A minibinder against the capsule lipoprotein GfcB

The target was GfcB (YjbF), a group 4 capsule polysaccharide lipoprotein from Paracoccaceae.

Target sequence: MRHSGILAALVAACTLAACGNSDEAADRRATFQAGLAALNREEPDGSVIAAERAYIPVALQNTDAPLVLVEQPKFDLAAFFALAAVNGPVASYGSSAQATISLNGPVLVATRAFGNDLMSSDVGPLPDLLAAREPGQYRRQLRYLDSEEQVSSFTVDCDLRPDPDRAQTFTEYCGSAGMEFRNSYVFGRDGRVETSVQWHGPENGYLTVRRLR

The site combined a largely nonpolar helical surface, including Phe32, Leu36, Leu39 and Val48, with strands and loops bearing Phe75, Leu77, Ala97 and Phe114. Polar residues such as Arg28, Arg41, Glu52 and Gln98 lay among them. The binder was a helical protein of 94 residues.

Starting binder sequence: SKEEEFRAAALRANRNFYRFVKALRKYLKTGDPEDKKELLDAIKDAFEVKDPEEFYEEAKSLTDSDKELDVVLVFGFKARLENWVKKKKAEIAQ

Predicted complex (target, then binder):
Amino acid sequence: MRHSGILAALVAACTLAACGNSDEAADRRATFQAGLAALNREEPDGSVIAAERAYIPVALQNTDAPLVLVEQPKFDLAAFFALAAVNGPVASYGSSAQATISLNGPVLVATRAFGNDLMSSDVGPLPDLLAAREPGQYRRQLRYLDSEEQVSSFTVDCDLRPDPDRAQTFTEYCGSAGMEFRNSYVFGRDGRVETSVQWHGPENGYLTVRRLR
Amino acid sequence: SKEEEFRAAALRANRNFYRFVKALRKYLKTGDPEDKKELLDAIKDAFEVKDPEEFYEEAKSLTDSDKELDVVLVFGFKARLENWVKKKKAEIAQ
């Protein structure tokens, strides 16, 4: 309630002033009202990730499709992605804001509308190694679209191993002169990866992918 | 085509969103005037407002902290973009 008086005053001023005069003013009011509503829904620590996690039960009720929650800790962002398409071994998940992630098994291979998108990732045997829960060494190639819409490509050598300190976890170490990262894949009770932390790229850092259905 | 124009516009809107979020979080951390300038430019593009400083100051006046301001602006934009996507998909399906 601590912000409701301000919202009520803004809405009342608009209706009393016959505010049908500007699309920008109406858009601004709707934007602030939606933001304040999100702030008032849940208040344990005020983070965007925490607010989205609190919404998991609602998100699960809103669709029967396979659903993931994708978190980006570097920027305290998160969104729900529901399965939208399958092309061979690759499943693409879409958000309500038209962003997309594509997974080969549990492995992130592409994004759309994340900014500086991962255009493709050649992942070698990694999906098969994870399905078999076997270690291995392989090469990945990652291709990005930068902020100037130019494509850049990185080849990294990767080593997938069980994590000695975490049960049901495999760690993927990848590196080259220009790029180094460490991914993790945590297996759930059904024998599939349930949660992973995977590097998106230099600009956006890591994503946490949580399989909810 | 209408679908290609929609996809390009959605990509731009999401790119503008990430630029805005990065600029917001950096300015809130640093307080640097140069970072504020980048934030106002990002607000102008993401929210399509003529006066980004007036927009920012109004949003700030509705909150009690930088953390609250961050949540309000991020979820406000997400809701705006989601509504825009919903409307455009309905128009294309016609």
């Amino acid at each position: 309630m601590r912000h409701s008086g301000i919202l009520a005053a803004l809405v009342a001023a608009c209706t009393l002033a016959a505010c049908g005069n500007s699309d920008e003013a109406a858009d601004r009011r709707a934007t602030f009202q939606a933001g304040l509503a999100a702030l008032n829904r849940e208040e344990p620590d005020g983070s965007v990730i925490a607010a989205e996690r609190a919404y998991i039960p609602v998100a699960l009720q809103n669709t029967d499709a396979p659903l993931v929650l994708v978190e980006q800790p570097k920027f305290d962002l998160a969104a729900f992605f529901a399965l939208a398409a399958v092309n061979g071994p690759v499943a693409s998940y879409g958000s309500s804001a038209q962003a997309t992630i594509s997974l080969n098994g549990p492995v992130l291979v592409a994004t759309r509308a994340f900014g500086n998108d991962l255009m493709s990732s050649d992942v070698g045997p990694l999906p098969d190694l994870l399905a078999a829960r076997e270690p291995g060494q392989y090469r990945r190639q990652l291709r990005y679209l930068d902020s100037e819409e130019q494509v850049s490509s990185f080849t990294v050598d990767c080593d997938l191993r069980p994590d000695p300190d975490r049960a049901q976890t495999f760690t993927e170490y990848c590196g080259s002169a220009g790029m180094e990262f460490r991914n993790s894949y945590v297996f759930g009770r059904d024998g599939r990866v349930e949660t992973s932390v995977q590097w998106h790229g230099p600009e956006n850092g890591y994503l946490t992918v949580r399989r909810l259905r | 085509s209408k679908e290609e124009e929609f996809r390009a516009a959605a990509l731009r809107a999401n790119r503008n969103f990430y630029r805005f979020v990065k600029a917001l979080r950096k300015y809130l951390k640093t307080g640097d005037p140069e970072d504020k300038k980048e934030l106002l430019d990002a607000i102008k593009d993401a929210f399509e407002v003529k006066d980004p400083e007036e927009f920012y100051e109004e949003a700030k006046s509705l909150t009690d902290s930088d953390k609250e301001l961050d949540v309000v602006l991020v979820f406000g934009f997400k809701a705006r973009l989601e509504n825009w996507v919903k409307k455009k998909k309905a128009e294309i399906a016609q």

All structures and binding outcomes were computed, and none was measured. Each round introduced mutations into the current lead, initially the starting binder, and was judged against it.

1. Serine 61, in the binder's third helix, had no steady contact with the target and was mutated to tyrosine. The resulting binder was predicted to hold about as tightly as the current lead, which was retained. The tyrosine found no steady partner either, so its ring apparently added nothing to the interface.

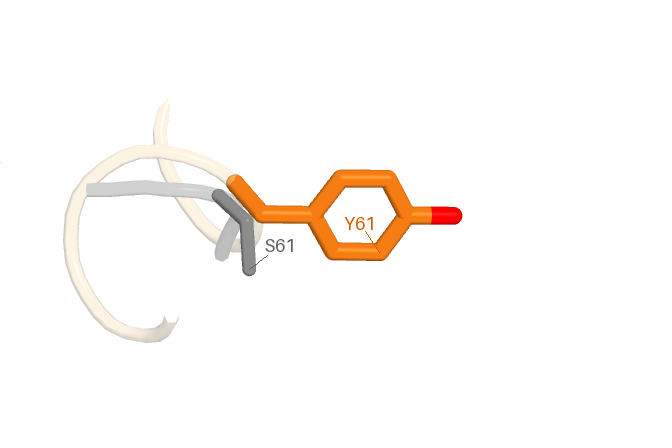
Serine 61 to tyrosine, with no target residue near enough to draw; in close-ups the old side chain is gray, the new one orange and target residues blue. Here and below, any dashes link polar atoms that lie close in one sampled model; the discussion ignores those that don't recur across predictions.

2. Phenylalanine 17, in the first helix, packed against target Leu77 and was changed to tyrosine. In this variant the modelled interaction was greatly weakened. The ring still met Leu77, although binder Lys89 lost its hydrogen bond to target Gln98. The added hydroxyl may have been costly to accommodate in nonpolar surroundings.

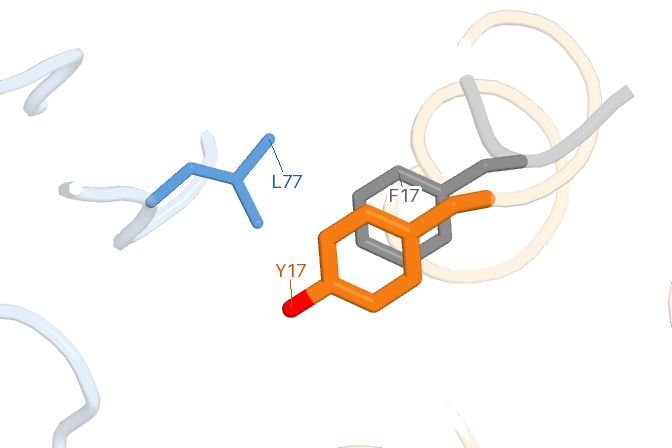
Phenylalanine 17 to tyrosine, beside target Leu77.

3. Lysine 29 to glutamate, in the first helix, was paired with phenylalanine 75 to tyrosine, in the fourth. The lysine had no steady target contact, while the phenylalanine lay against target Ala38, Val48, Ala51 and Glu52. With both in place, predicted affinity rose, and the variant became the current lead. Binder Tyr75 kept that packing and added hydrogen bonds to target Arg41 and Glu52, whereas Glu29 made no steady contact. A hydroxyl reaching the patch's polar rim was a plausible explanation, but neither mutation was tested alone.

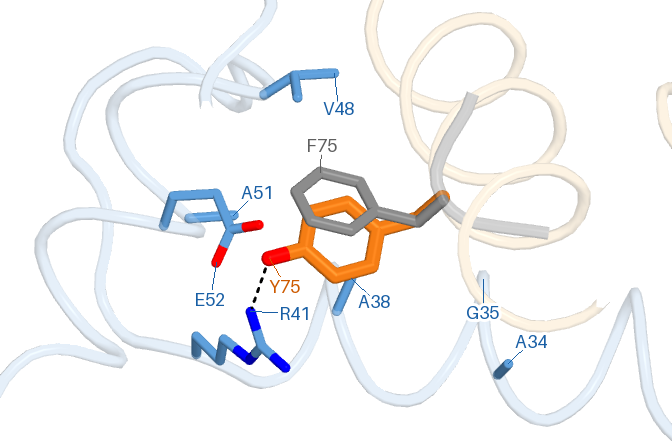
Phenylalanine 75 to tyrosine, among target Ala34, Gly35, Ala38, Arg41, Val48, Ala51 and Glu52.

4. Tyrosine 18, in the first helix, was mutated to arginine. It had hydrogen-bonded to target Gln72 and packed on Phe75, Leu77, Phe114 and Gly115. Relative to the current lead, the mutation sharply weakened the predicted association. Arginine formed hydrogen bonds to target Gln72, Asn204 and the Phe114 backbone, but packed only on Phe114. Extra polar bonds seemingly could not replace the ring's broad nonpolar contact.

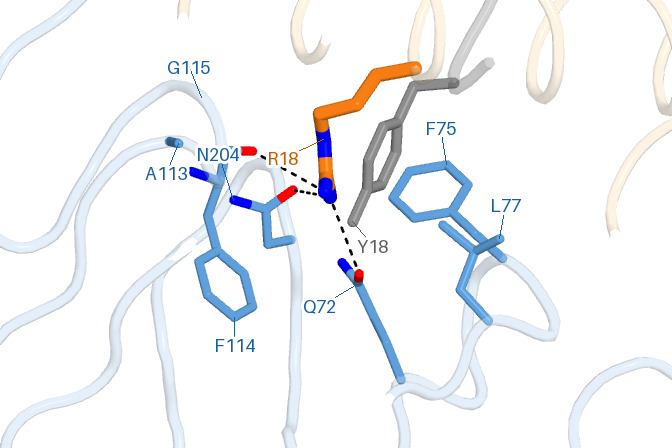
Tyrosine 18 to arginine, with target Gln72, Phe75, Leu77, Ala113, Phe114, Gly115 and Asn204.

5. Phenylalanine 77, in the fourth helix, only grazed target Thr31 and was changed to tyrosine. The computed verdict was strongly destabilizing for binding. Tyrosine remained just as peripheral, but binder Val74 and Tyr75 lost their packing on target Val48 and Ala51, respectively. The effect was perhaps indirect, arising from disturbed packing within the binder.

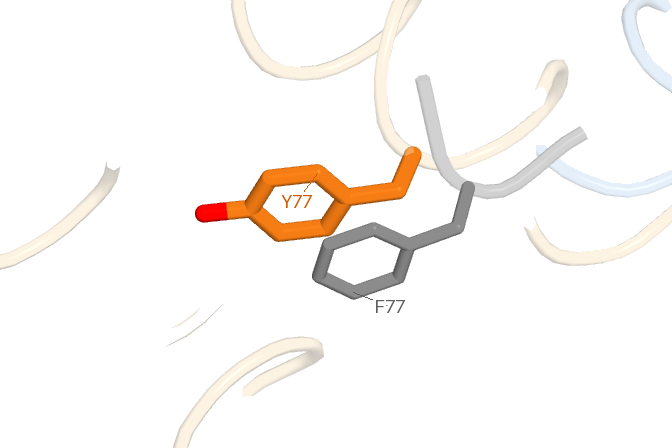
Phenylalanine 77 to tyrosine, with no target residue close enough to show.

6. Glutamate 68 to valine and lysine 78 to tyrosine were introduced together in the fourth helix. The glutamate had packed on target Leu39, and the lysine had formed a salt bridge with target Glu52 and a hydrogen bond to the Ala78 backbone. The result was predicted to be a far looser binder, and it could not be placed reliably on the target. Removing the lysine's charge was a possible cause, though the two mutations could not be separated.

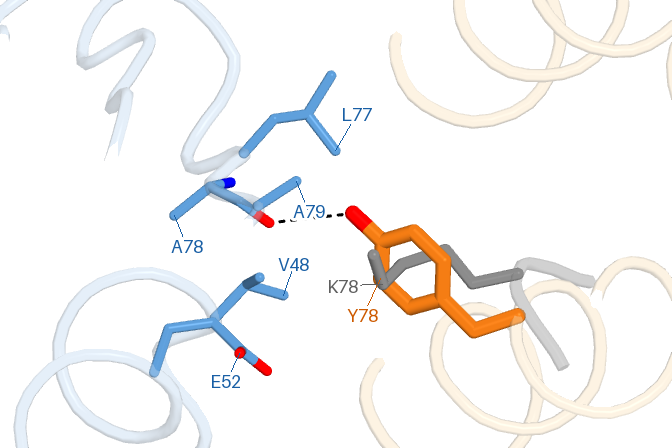
Lysine 78 to tyrosine, with target Val48, Glu52, Leu77, Ala78 and Ala79.

7. Valine 21, in the first helix, rested on target Leu77 and was mutated to glutamate. The predicted interaction was severely weakened, and no trustworthy bound arrangement emerged. A carboxylate was probably ill suited to a place beside leucine and near the target's acidic Asp76.

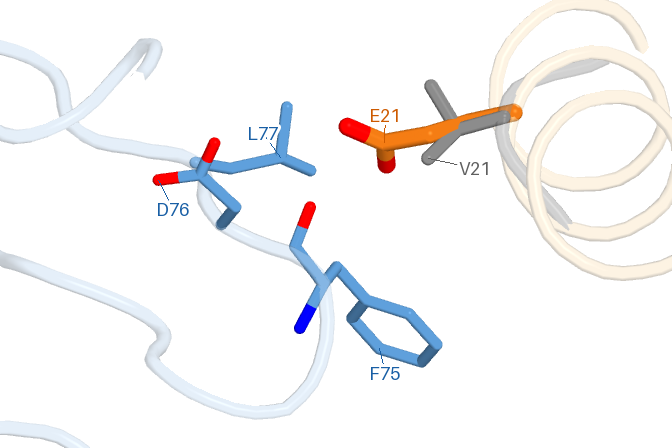
Valine 21 to glutamate, overlaid on the lead's pose, with target Phe75, Asp76 and Leu77.

8. Valine 85, in the fourth helix, touched target Ala97 and Gln98 and was changed to isoleucine. Predicted affinity fell steeply. The binder shifted, isoleucine retained only Ala97, and binder Tyr75 lost its hydrogen bond to target Arg41. The fit may have been too close to admit even one more carbon.

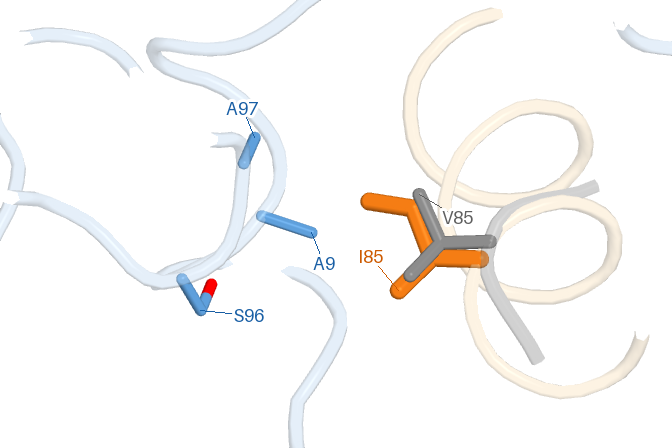
Valine 85 to isoleucine, with the old binder overlaid on the new pose, near target Ala9, Ser96 and Ala97.

9. Lysine 50, in a binder loop, hydrogen-bonded through its backbone to target Glu24 and was mutated to aspartate. This left the predicted association essentially unaltered, and the current lead was kept. Aspartate placed a like charge near Glu24, and the hydrogen bond was no longer seen. Exposure to solvent may have softened both effects.

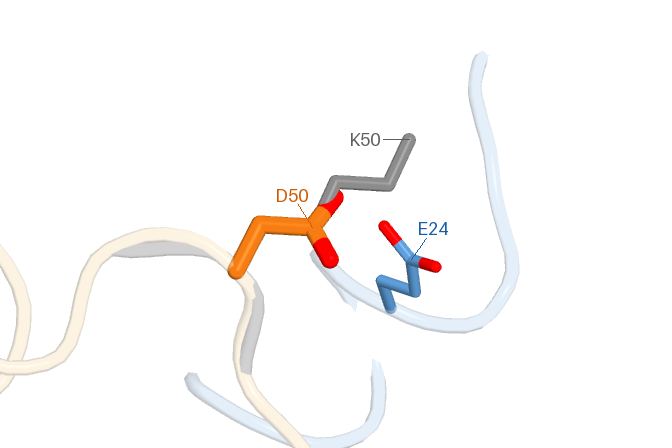
Lysine 50 to aspartate, beside target Glu24.

10. Leucine 11, in the first helix, packed on target Ala113 and was changed to phenylalanine. The mutation was computed to be highly destabilizing for binding. The ring still touched Ala113, but binder Tyr18 lost contact with target Phe75, and binder Tyr75 its bond to target Arg41. The larger group may have unsettled the fit across the site.

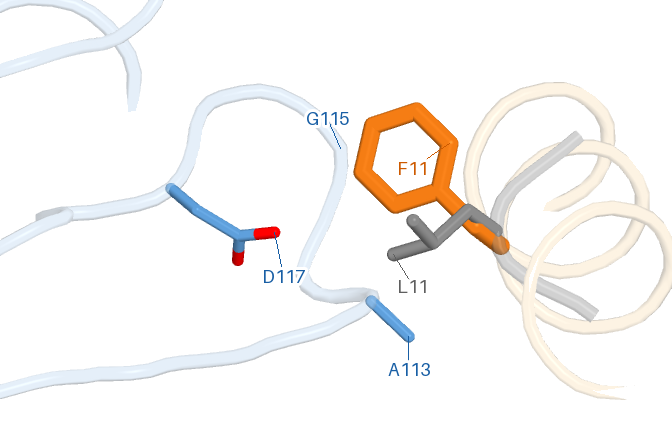
Leucine 11 to phenylalanine, with target Ala113, Gly115 and Asp117.

11. Arginine 25, in the first helix, donated a hydrogen bond to the backbone of target Phe75 and was mutated to lysine. The resulting binder was predicted to be tighter and became the current lead. Lysine preserved the bond and also packed against Phe75, suggesting that its slimmer chain fitted this strand more closely.

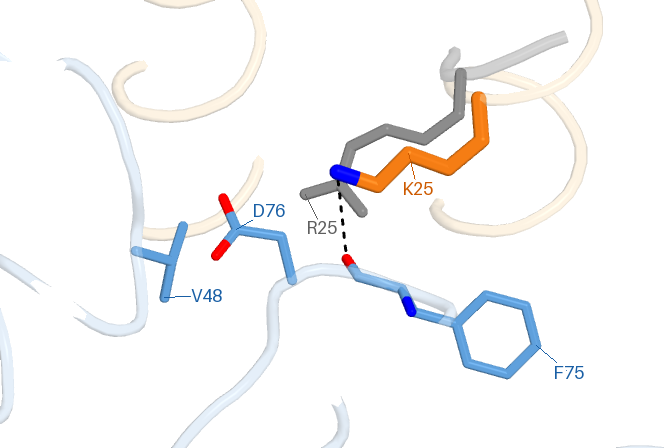
Arginine 25 to lysine, with target Val48, Phe75 and Asp76.

12. Phenylalanine 6, early in the first helix, lay against target Gln98 and was changed to leucine. The modelled interaction was strengthened, and this variant took over as the current lead. Leucine made no steady target contact, and binder Val21 lost its packing on target Leu77. The contacts did not explain the gain.

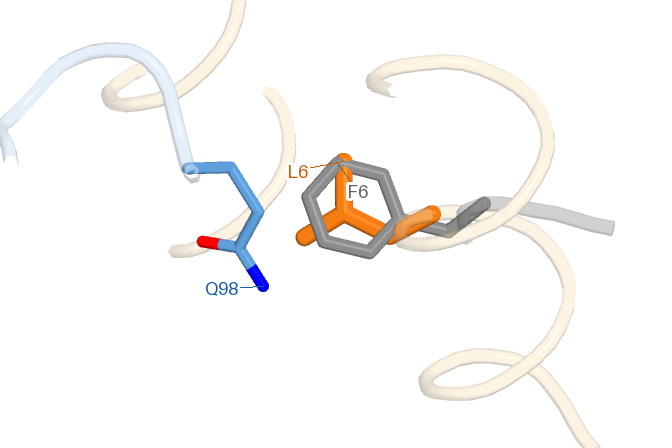
Phenylalanine 6 to leucine, near target Gln98.

13. Leucine 81, in the fourth helix, packed on target Ala97 and was mutated to alanine. Predicted affinity dropped markedly. Alanine scarcely reached Ala97, and binder Glu82 also lost contact with it. The leucine's length was probably needed to fill the space against this loop.

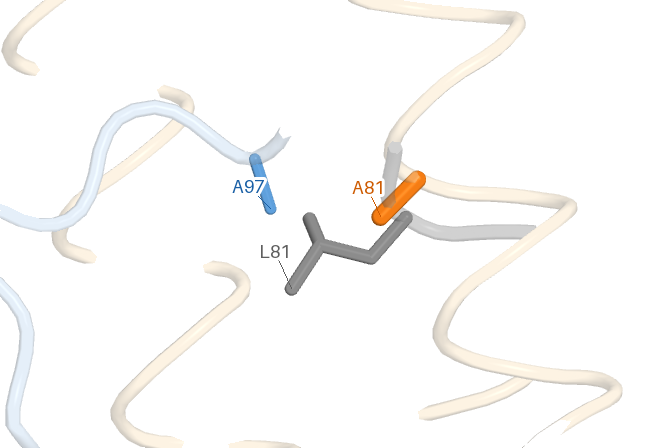
Leucine 81 to alanine, beside target Ala97.

14. Phenylalanine 17, still resting on target Leu77, was changed to leucine. This weakened the predicted association relative to the current lead. Leucine had no steady target contact, although binder Val21 regained Leu77. Taken with round 2, the result suggested that the position needed an aromatic ring's reach without a polar tip.

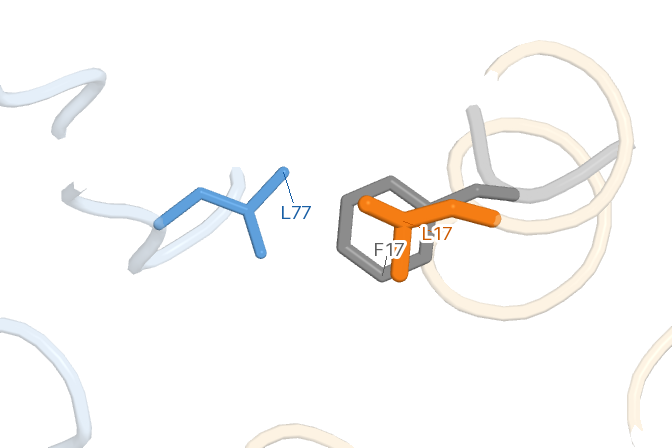
Phenylalanine 17 to leucine, beside target Leu77.

15. Tyrosine 75 was mutated to leucine. In the current lead it packed on target Ala38, Val48, Ala51 and Glu52 and hydrogen-bonded to Arg41. The computed verdict was destabilizing for binding. Leucine kept only Ala38 and Val48, so both reduced coverage and the missing hydroxyl may have contributed.

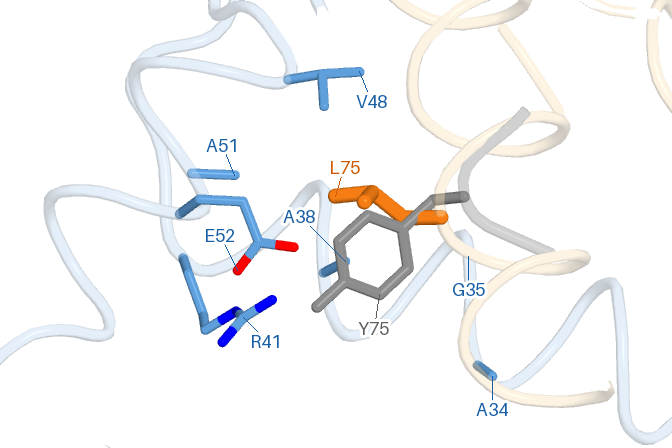
Tyrosine 75 to leucine, among target Ala34, Gly35, Ala38, Arg41, Val48, Ala51 and Glu52.

16. Glutamate 82, in the fourth helix, was changed to tryptophan. It had packed on target Ser96 and Ala97 while lying near the like charge of Glu52. The variant was predicted to bind much more loosely. The binder moved, tryptophan touched only Ser96, and binder Lys78 lost its packing on target Ala79. The indole's bulk probably outweighed any relief of charge repulsion.

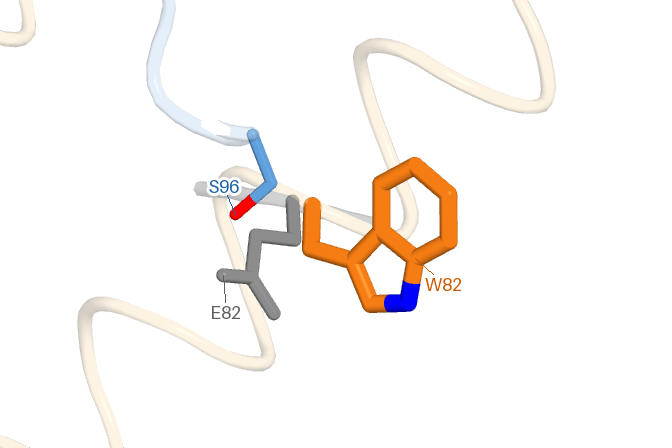
Glutamate 82 to tryptophan, with the old binder overlaid on the new pose, beside target Ser96.

The best design was the lead from round 12, carrying phenylalanine 6 to leucine, arginine 25 to lysine, lysine 29 to glutamate and phenylalanine 75 to tyrosine. It was predicted to bind far better than the starting binder, with a confidently modelled interface.

Final binder sequence: SKEEELRAAALRANRNFYRFVKALKKYLETGDPEDKKELLDAIKDAFEVKDPEEFYEEAKSLTDSDKELDVVLVYGFKARLENWVKKKKAEIAQ

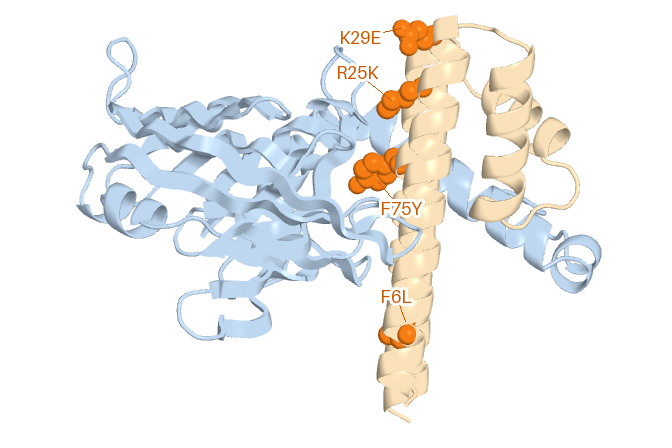
The final complex, with the target pale blue, the binder pale orange and side chains that differ from the start as orange spheres.

The predictions favored an interface carried mainly by the binder's first and fourth helices. In the first, they preferred phenylalanine at 17 against target Leu77, tyrosine at 18 spanning target Gln72, Leu77 and Phe114, and valine at 21 and lysine at 25 against target Phe75. In the fourth, they preferred tyrosine at 75, covering target Ala38 and Val48 while bonding to Arg41. Binder Lys78 paired with target Glu52, though its role was never isolated. Binder Phe55, Leu62 and Val72 covered the target's nonpolar helical face and were left untested.

Near the target's Ala97 and Ala113 loops, the models favored closely sized aliphatic groups: leucine at binder positions 11 and 81 and valine at 85. They argued against added bulk at 11, 82 or 85, smaller side chains at 17, 75 or 81, charge at 18 or 21, and a ring hydroxyl at 17 or 77. Adding a hydroxyl accompanied a predicted gain only at position 75, where the target offered it a polar partner.